Nanobody contacts with an archaeal acylphosphatase

The target is an acylphosphatase from Methanoregulaceae, a small enzyme that hydrolyses acyl phosphates. The site is a largely helical surface, bordered by loops, on which hydrophobic and charged side chains lie close together. All structures and binding effects described here come from computation rather than experiment.

Target sequence: MKKVLVRVRGRVQGVGFRYFVRDAAMIHGVTGWVKNNPDGSVSVAASGEEGILRDFLQDLWAKDDPIIRVNAMHTEWHDADNPGEGFEIRR

Starting nanobody (VHH) sequence: QLQLVESGGGLVQAGGSMRLSCAASRNVLLGLAGWHRQAPGKQRELVAKIFISTTGYADSVKGRFTISRDNTKNTVYLQMNSLKVEDTAVYYCAATVRGEPDSYWGQGTQVTVSS

Here is the predicted structure of the unmutated complex.
């Protein structure tokens, strides 16, 4: 069981990216949260099996999306003891 | 305001095949989409889901059903092969619109598998 903390940069606020991340989390069965940061980036926390988390992160690039543009993604990996429940959009 | 419209249901013999379609009433890009079913006297259950190219299936249908999508037609499909009597149910489409909060449901289409 792993947890990944992610900071996403690009055209990612005001373009539906948090709902996109929620949908990606739901298809992969990862738990966690997503929020906008004051500097225009987006933070994501996700917990799950490492292989599943890596597939989830690939979707976050939003390749071929007509509006969302991810330019950079910074990840920090941690061991996780207990996954939370659900996936939350935070303010 | 957005409506999802299922079609393709009906009567089929066991062992047969059927393809369901779910079309959005407006030209929108669907996000997370899926098919659910409800047999008489049972709770609604997830059958299949799709987001981008990632799919998931209930154990009871793996290897027999395939979900797919055509973004140019705003349509999601469920190909059902090797149908069994226990697949008899009303099948409902559900989906989000890409990048938006709400989920939408269709009104359902009946699938009846006879022995």
């Amino acid at each position: 069981m792993k947890k990944v903390l992610v900071r996403v940069r690009g055209r990612v606020q005001g373009v539906g990216f948090r709902y996109f991340v929620r949908d990606a989390a739901m298809i992969h069965g990862v738990t966690g949260w997503v929020k906008n940061n004051p500097d225009g980036s987006v933070s994501v926390a996700a917990s799950g099996e490492e292989g599943i988390l890596r597939d989830f992160l690939q979707d976050l690039w939003a390749k071929d999306d007509p509006i969302i543009r991810v330019n950079a993604m910074h990840t920090e990996w941690h061991d996780a003891d207990n996954p939370g429940e659900g996936f939350e959009i935070r303010r | 305001q957005l409506q999802l419209v299922e079609s393709g249901g009906g009567l089929v013999q066991a062992g047969g095949s059927m393809r369901l379609s779910c079309a959005a009433s407006r030209n929108v890009l669907l996000g997370l989409a899926g098919w659910h079913r409800q047999a008489p006297g049972k709770q609604r259950e997830l059958v299949a889901k799709i987001f981008i190219s990632t799919t998931g299936y209930a154990d009871s249908v793996k290897g027999r059903f395939t979900i797919s999508r055509d973004n140019t037609k705003n349509t999601v499909y469920l190909q059902m092969n090797s149908l069994k009597v226990e697949d008899t149910a009303v099948y409902y489409c559900a989906a989000t619109v890409r990048g938006e909060p709400d989920s939408y449901w269709g009104q359902g289409t009946q699938v009846t598998v006879s022995s």

Residues are numbered sequentially along each chain, not by an antibody scheme. Of the binder's three recognition loops, CDR1 places L32 against target D23, M26 and I27. CDR2 sets F51 on target F20, D23, A24 and I27, with further packing from binder K49, I52 and T54. CDR3 reaches target Y19, F20, R22, D23 and D65. Each variant is one edit to the baseline, the best design so far.

With L32R, predicted affinity falls. Arginine keeps leucine's contacts with target D23, M26 and I27 and adds a salt bridge to D23. It also brings positive charge near target R22, and that repulsion may outweigh the gain.

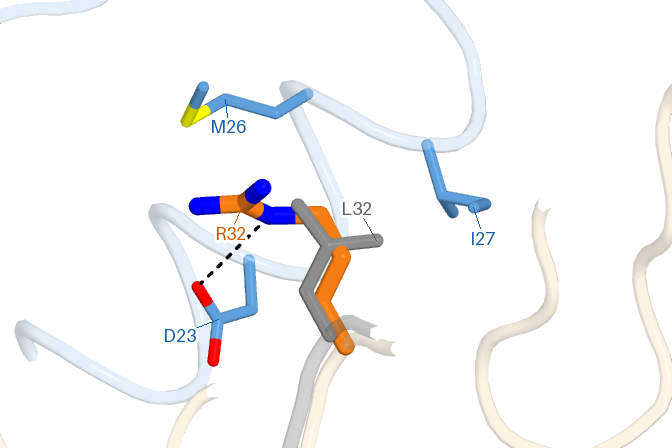
L32R, with the old side chain gray, the new one orange and target D23, M26 and I27 blue. Here and below, any dashes link polar atoms that lie close in one sampled model; the text follows the consensus of the predictions, so the two can differ.

G31H comes out far behind in the prediction. Glycine only grazes target D23, whereas histidine rests on target F20. Binder R98 leaves F20 for target V15 and I67, and binder E100 loses its backbone hydrogen bond to target R22. The rigid ring may fit poorly here.

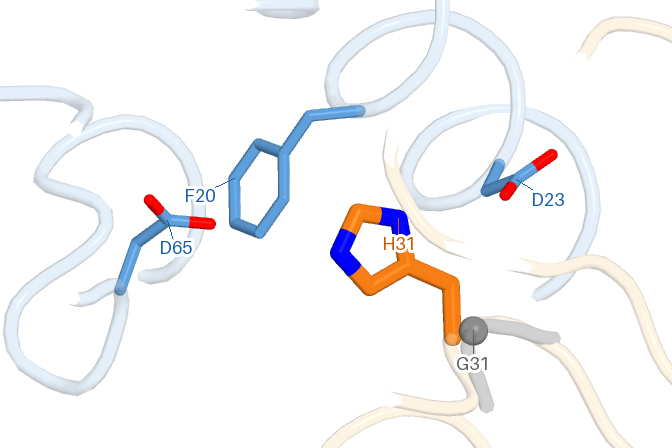
G31H beside target F20, D23 and D65.

Computed binding goes down sharply for F51Y. Phenylalanine lies against target F20, D23, A24 and I27, but the tyrosine variant cannot be placed reliably. The added hydroxyl may lack room in this mostly nonpolar patch.

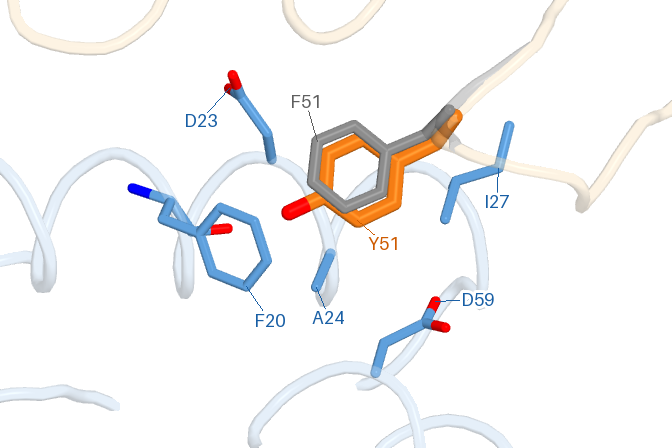
F51Y laid onto the baseline pose, with target F20, A24 and I27.

F51I is far inferior by the score. No dependable binding geometry emerges, so the reason is conjectural: a branched aliphatic chain probably cannot cover the surface that the flat ring spans.

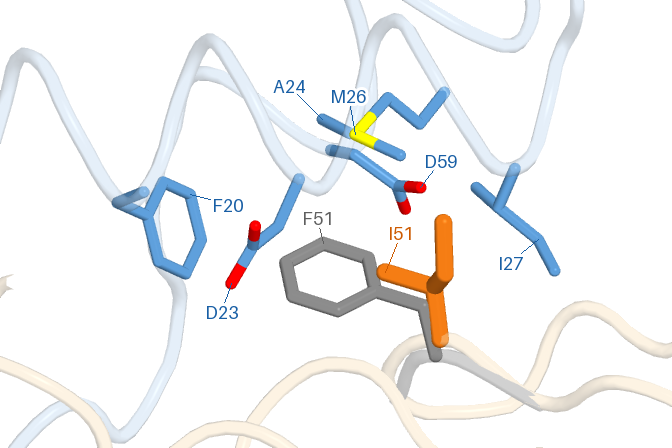
F51I superimposed on the baseline pose, near target F20, A24 and I27.

F51L is predicted to be very damaging. This complex is also uncertain. Leucine branches farther from the backbone than isoleucine does, so the two results suggest that hydrophobicity alone is insufficient.

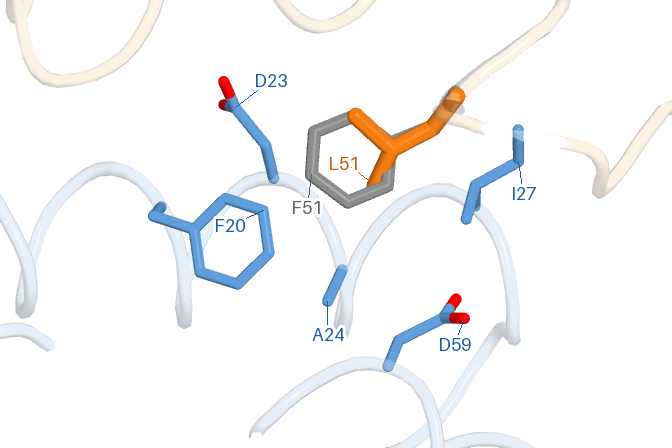
F51L with target F20, A24 and I27.

Predicted affinity falls steeply with F51P, again without a trustworthy pose. Proline removes the aromatic surface and constrains the backbone, and either change could be responsible.

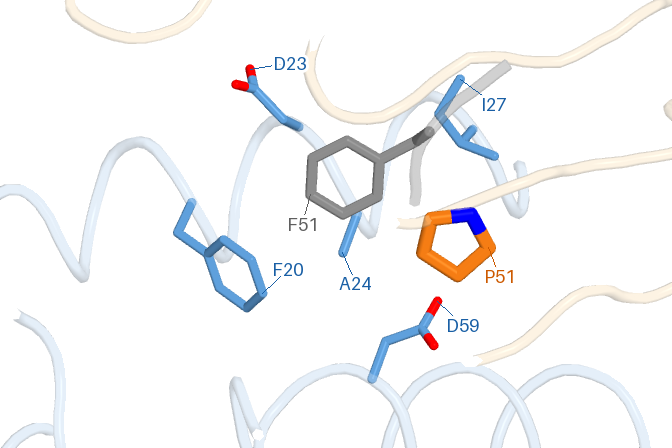
F51P with target F20, A24 and I27.

G31Q comes out ahead in the prediction and becomes the baseline. Where glycine offered almost nothing, glutamine lies against target F20 and D23 and hydrogen bonds to D23. Binder F51 gains contact with target D59, while binder R98 trades F20 for target I68 and a hydrogen bond to the target V15 backbone. Binder E100 loses its bond to target R22. Histidine caused similar shifts in CDR3, so the benefit more likely comes from a flexible amide that can donate to the D23 carboxylate.

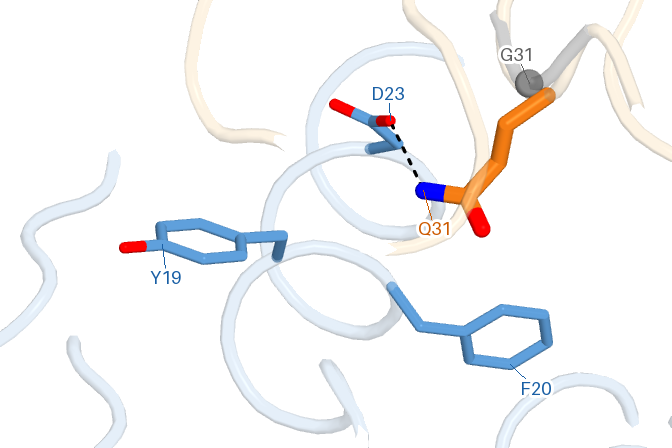
G31Q among target Y19, F20 and D23.

Against this baseline, I52P is much inferior by the score. Isoleucine's packing against target F20 and D59 gives way to glancing contact with F20 and D64. Binder Q31 stops packing against target D23, binder K49 loses a hydrogen bond to the target M26 backbone, and binder R98 leaves target I68. Proline's rigidity may distort CDR2.

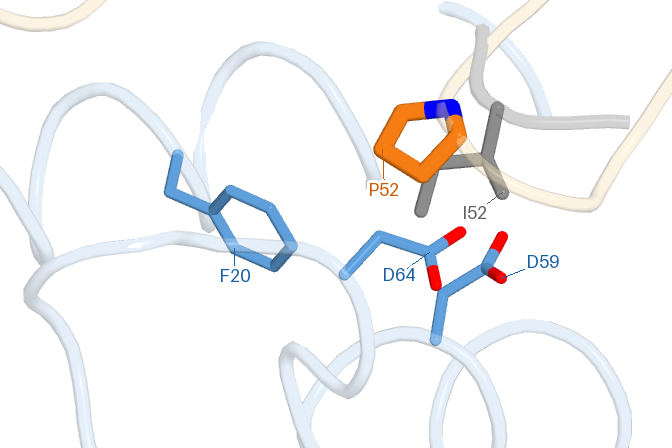
I52P near target F20, D59 and D64.

L29I is predicted to be tolerated, with no clear gain, and is not kept. Leucine has no stable target contact, and isoleucine merely brushes target P66. The links from binder K49 to target M26 and binder R98 to target I68 disappear again, which suggests that neither is essential.

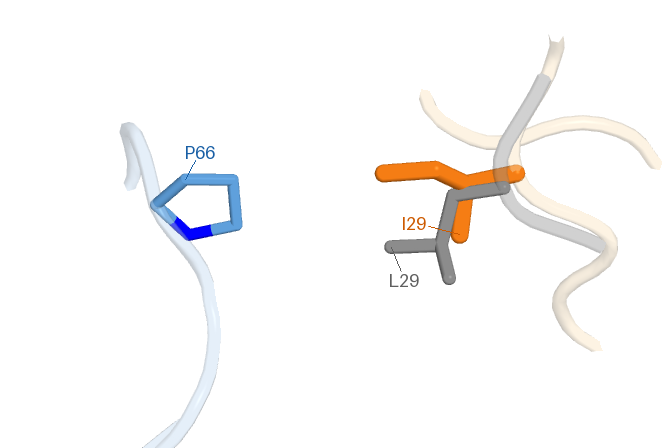
L29I beside target P66.

Computed binding goes up with I52G, which is carried forward. Glycine gives up the contacts with target F20 and D59, while binder R98 moves from target I68 to P66. These changes do not readily explain the gain. Backbone freedom may help CDR2 settle, which would also fit the result with proline.

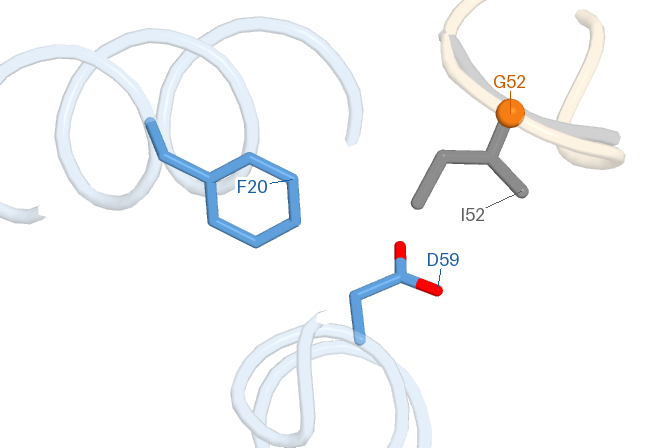
I52G near target F20 and D59.

L32I comes out far behind the new baseline in the prediction. Leucine sits against target D23, M26 and I27, whereas its isomer yields no reliable complex. Branching next to the backbone may spoil the fit.

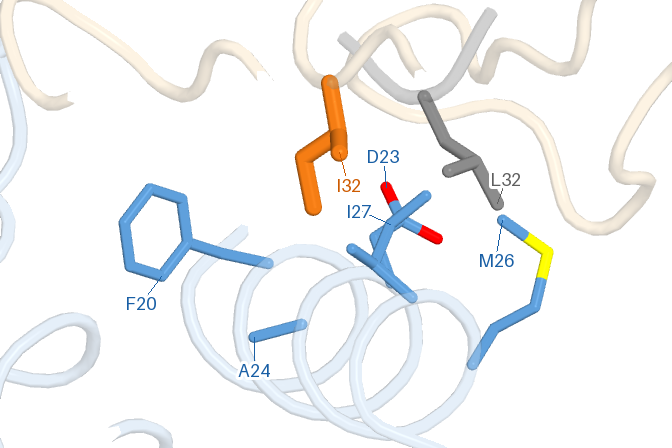
L32I with target D23, M26 and I27.

S103F leaves predicted affinity essentially unchanged, so serine stays. Phenylalanine reaches target M26, where serine had no lasting contact, but extra hydrophobic contact at this apparent edge of the site seems to add little.

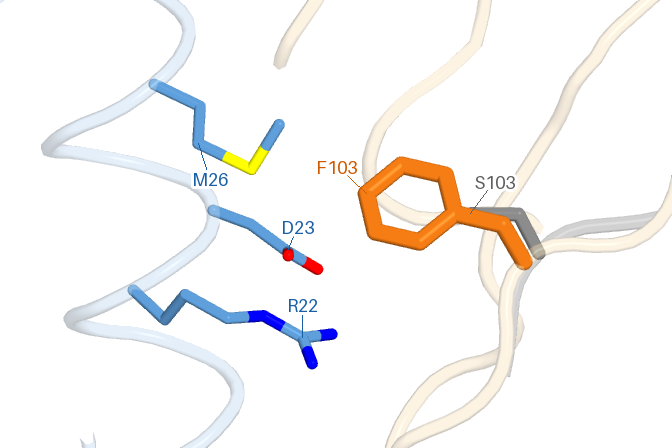
S103F near target R22, D23 and M26.

T96R is predicted to be severely damaging. Threonine touches and hydrogen bonds to target D23. Arginine forms a salt bridge with D23 and leans on target Y19, but it approaches the positive target R22, and binder Q31 loses its hold on F20 and D23. As at binder position 32, the salt bridge probably fails to repay the repulsion, here compounded by disturbance of a useful neighbour.

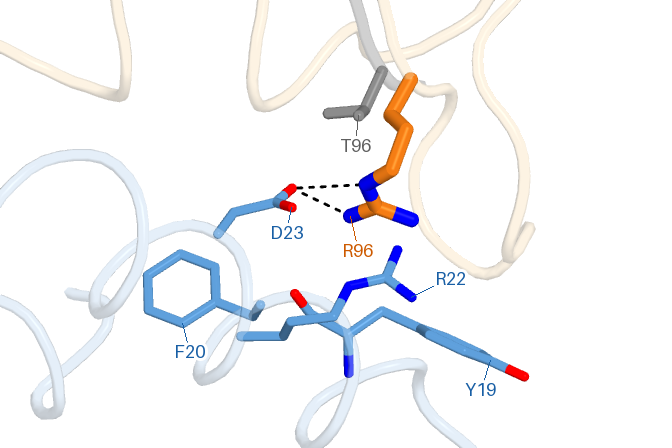
T96R among target Y19, R22 and D23.

G56K is superior by the score and joins the baseline. Glycine made no consistent contact, whereas lysine lies against target I27, although binder Q31 loses its packing against target D23 while keeping the hydrogen bond. No salt bridge appears, so the gain plausibly comes from the hydrocarbon stretch of the lysine.

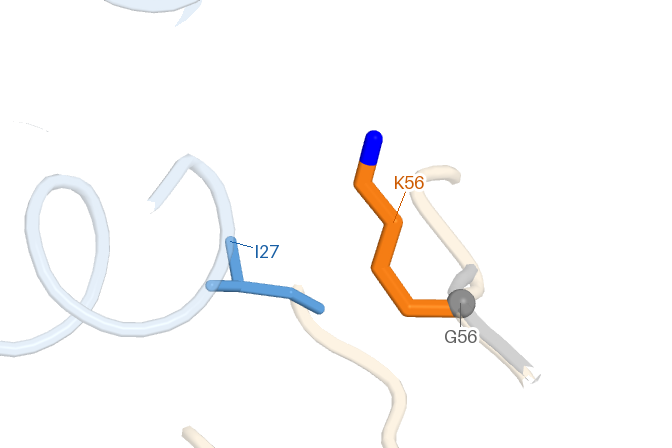
G56K beside target I27.

With P101I, computed binding goes down greatly. Both residues rest on target Y19 and make a backbone hydrogen bond to target R22. Binder Q31 regains packing against target D23, but binder R98 exchanges its contacts with target V15 and P66 for one with G16. Proline may therefore matter by holding CDR3 in shape.

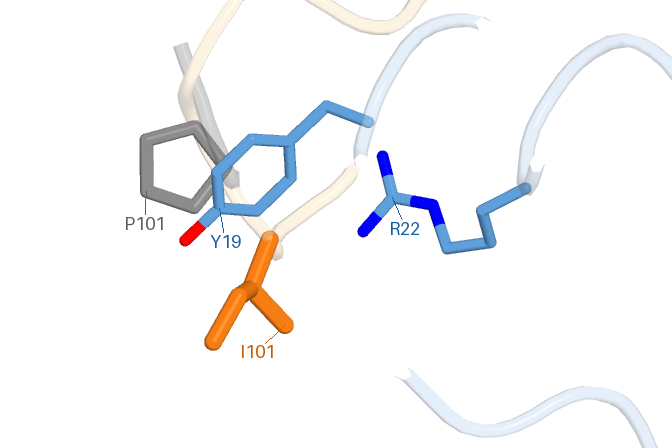
P101I with target Y19 and R22.

L32I, repeated on the current baseline, is again far inferior by the score. This time isoleucine is modelled against target D23, M26 and I27, just as leucine is. Binder Q31 even regains packing against D23, and binder T54 hydrogen bonds to target D59. The contacts do not explain the loss, leaving side-chain shape as a possible cause.

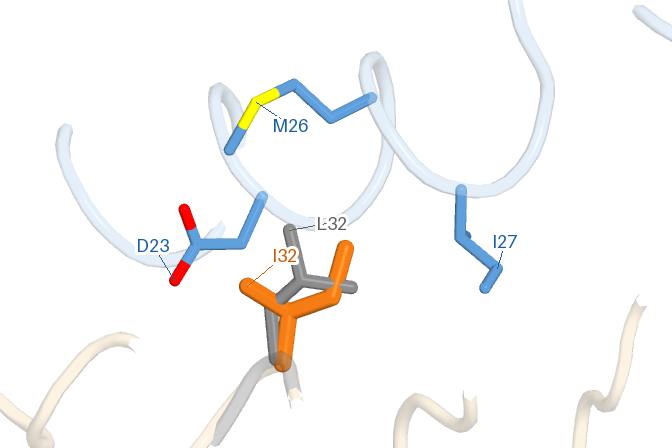
L32I against target D23, M26 and I27.

Predicted affinity falls a long way with F51H. Histidine keeps the packing against target F20, D23, A24 and I27, and hydrogen bonds to the F20 backbone and target D59. Binder T54 gains contact with target H28, while binder R98 loses target P66. Stripping water from a smaller, polar ring may cost more than the new bonds return.

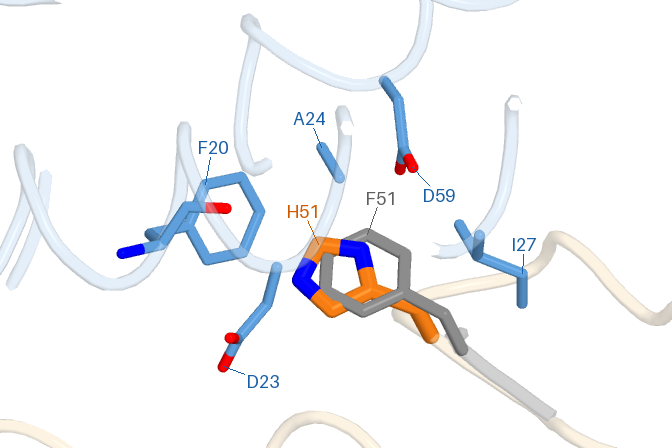
F51H among target F20, D23, A24, I27 and D59.

Q31Y is predicted to be highly damaging. Tyrosine still touches target F20 but hydrogen bonds to target D65 instead of D23. Binder T54 gains contacts with target H28 and D59, and binder R98 shifts its packing from target P66 to V15. Together with the histidine result, this suggests that a ring against F20 cannot substitute for an amide directed at D23.

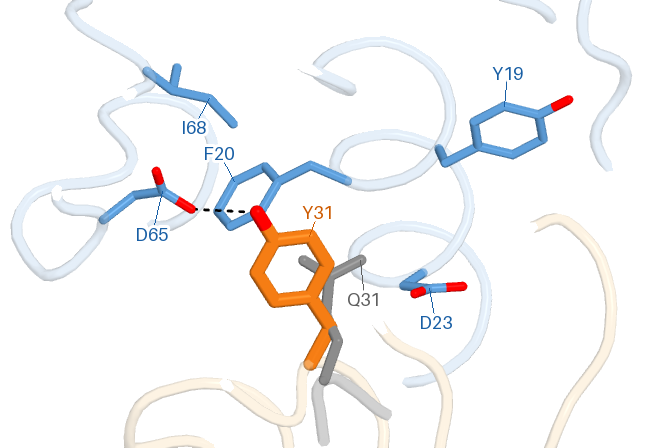
Q31Y with target F20, D23 and D65.

The best design overall is G31Q/I52G/G56K, which comes out far ahead of the start in the prediction and has a confidently modelled interface.

Final sequence: QLQLVESGGGLVQAGGSMRLSCAASRNVLLQLAGWHRQAPGKQRELVAKIFGSTTKYADSVKGRFTISRDNTKNTVYLQMNSLKVEDTAVYYCAATVRGEPDSYWGQGTQVTVSS

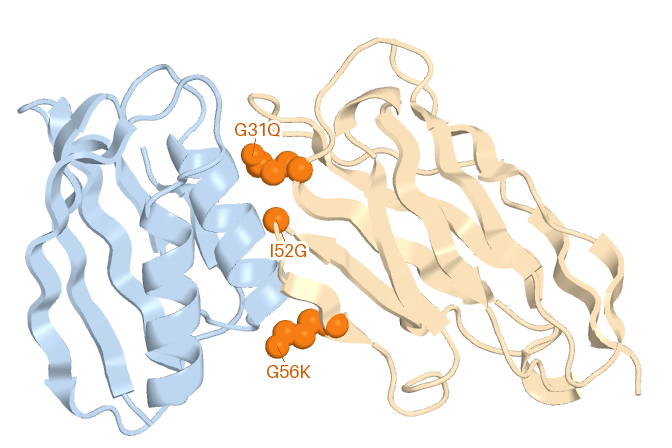
The final complex, with the target pale blue, the binder pale orange and the side chains changed by G31Q/I52G/G56K as orange spheres.

The predictions favor a closely fitted hydrophobic centre, with binder F51 over target F20, A24 and I27, and binder L32 against target M26 and I27. Binder K49, T54 and K56 add packing around I27. Target D23 is best met by neutral hydrogen bond donors, binder Q31 and T96, while the positive charge of binder R98 pairs with target D65. The binder's loops appear to need flexible glycine at position 52 but rigid proline at 101. The predictions argue against arginine aimed at D23 beside target R22, rings at binder position 31, isoleucine at 32, proline at 52, and aliphatic or more polar replacements for phenylalanine at 51, even when these bring additional hydrogen bonds.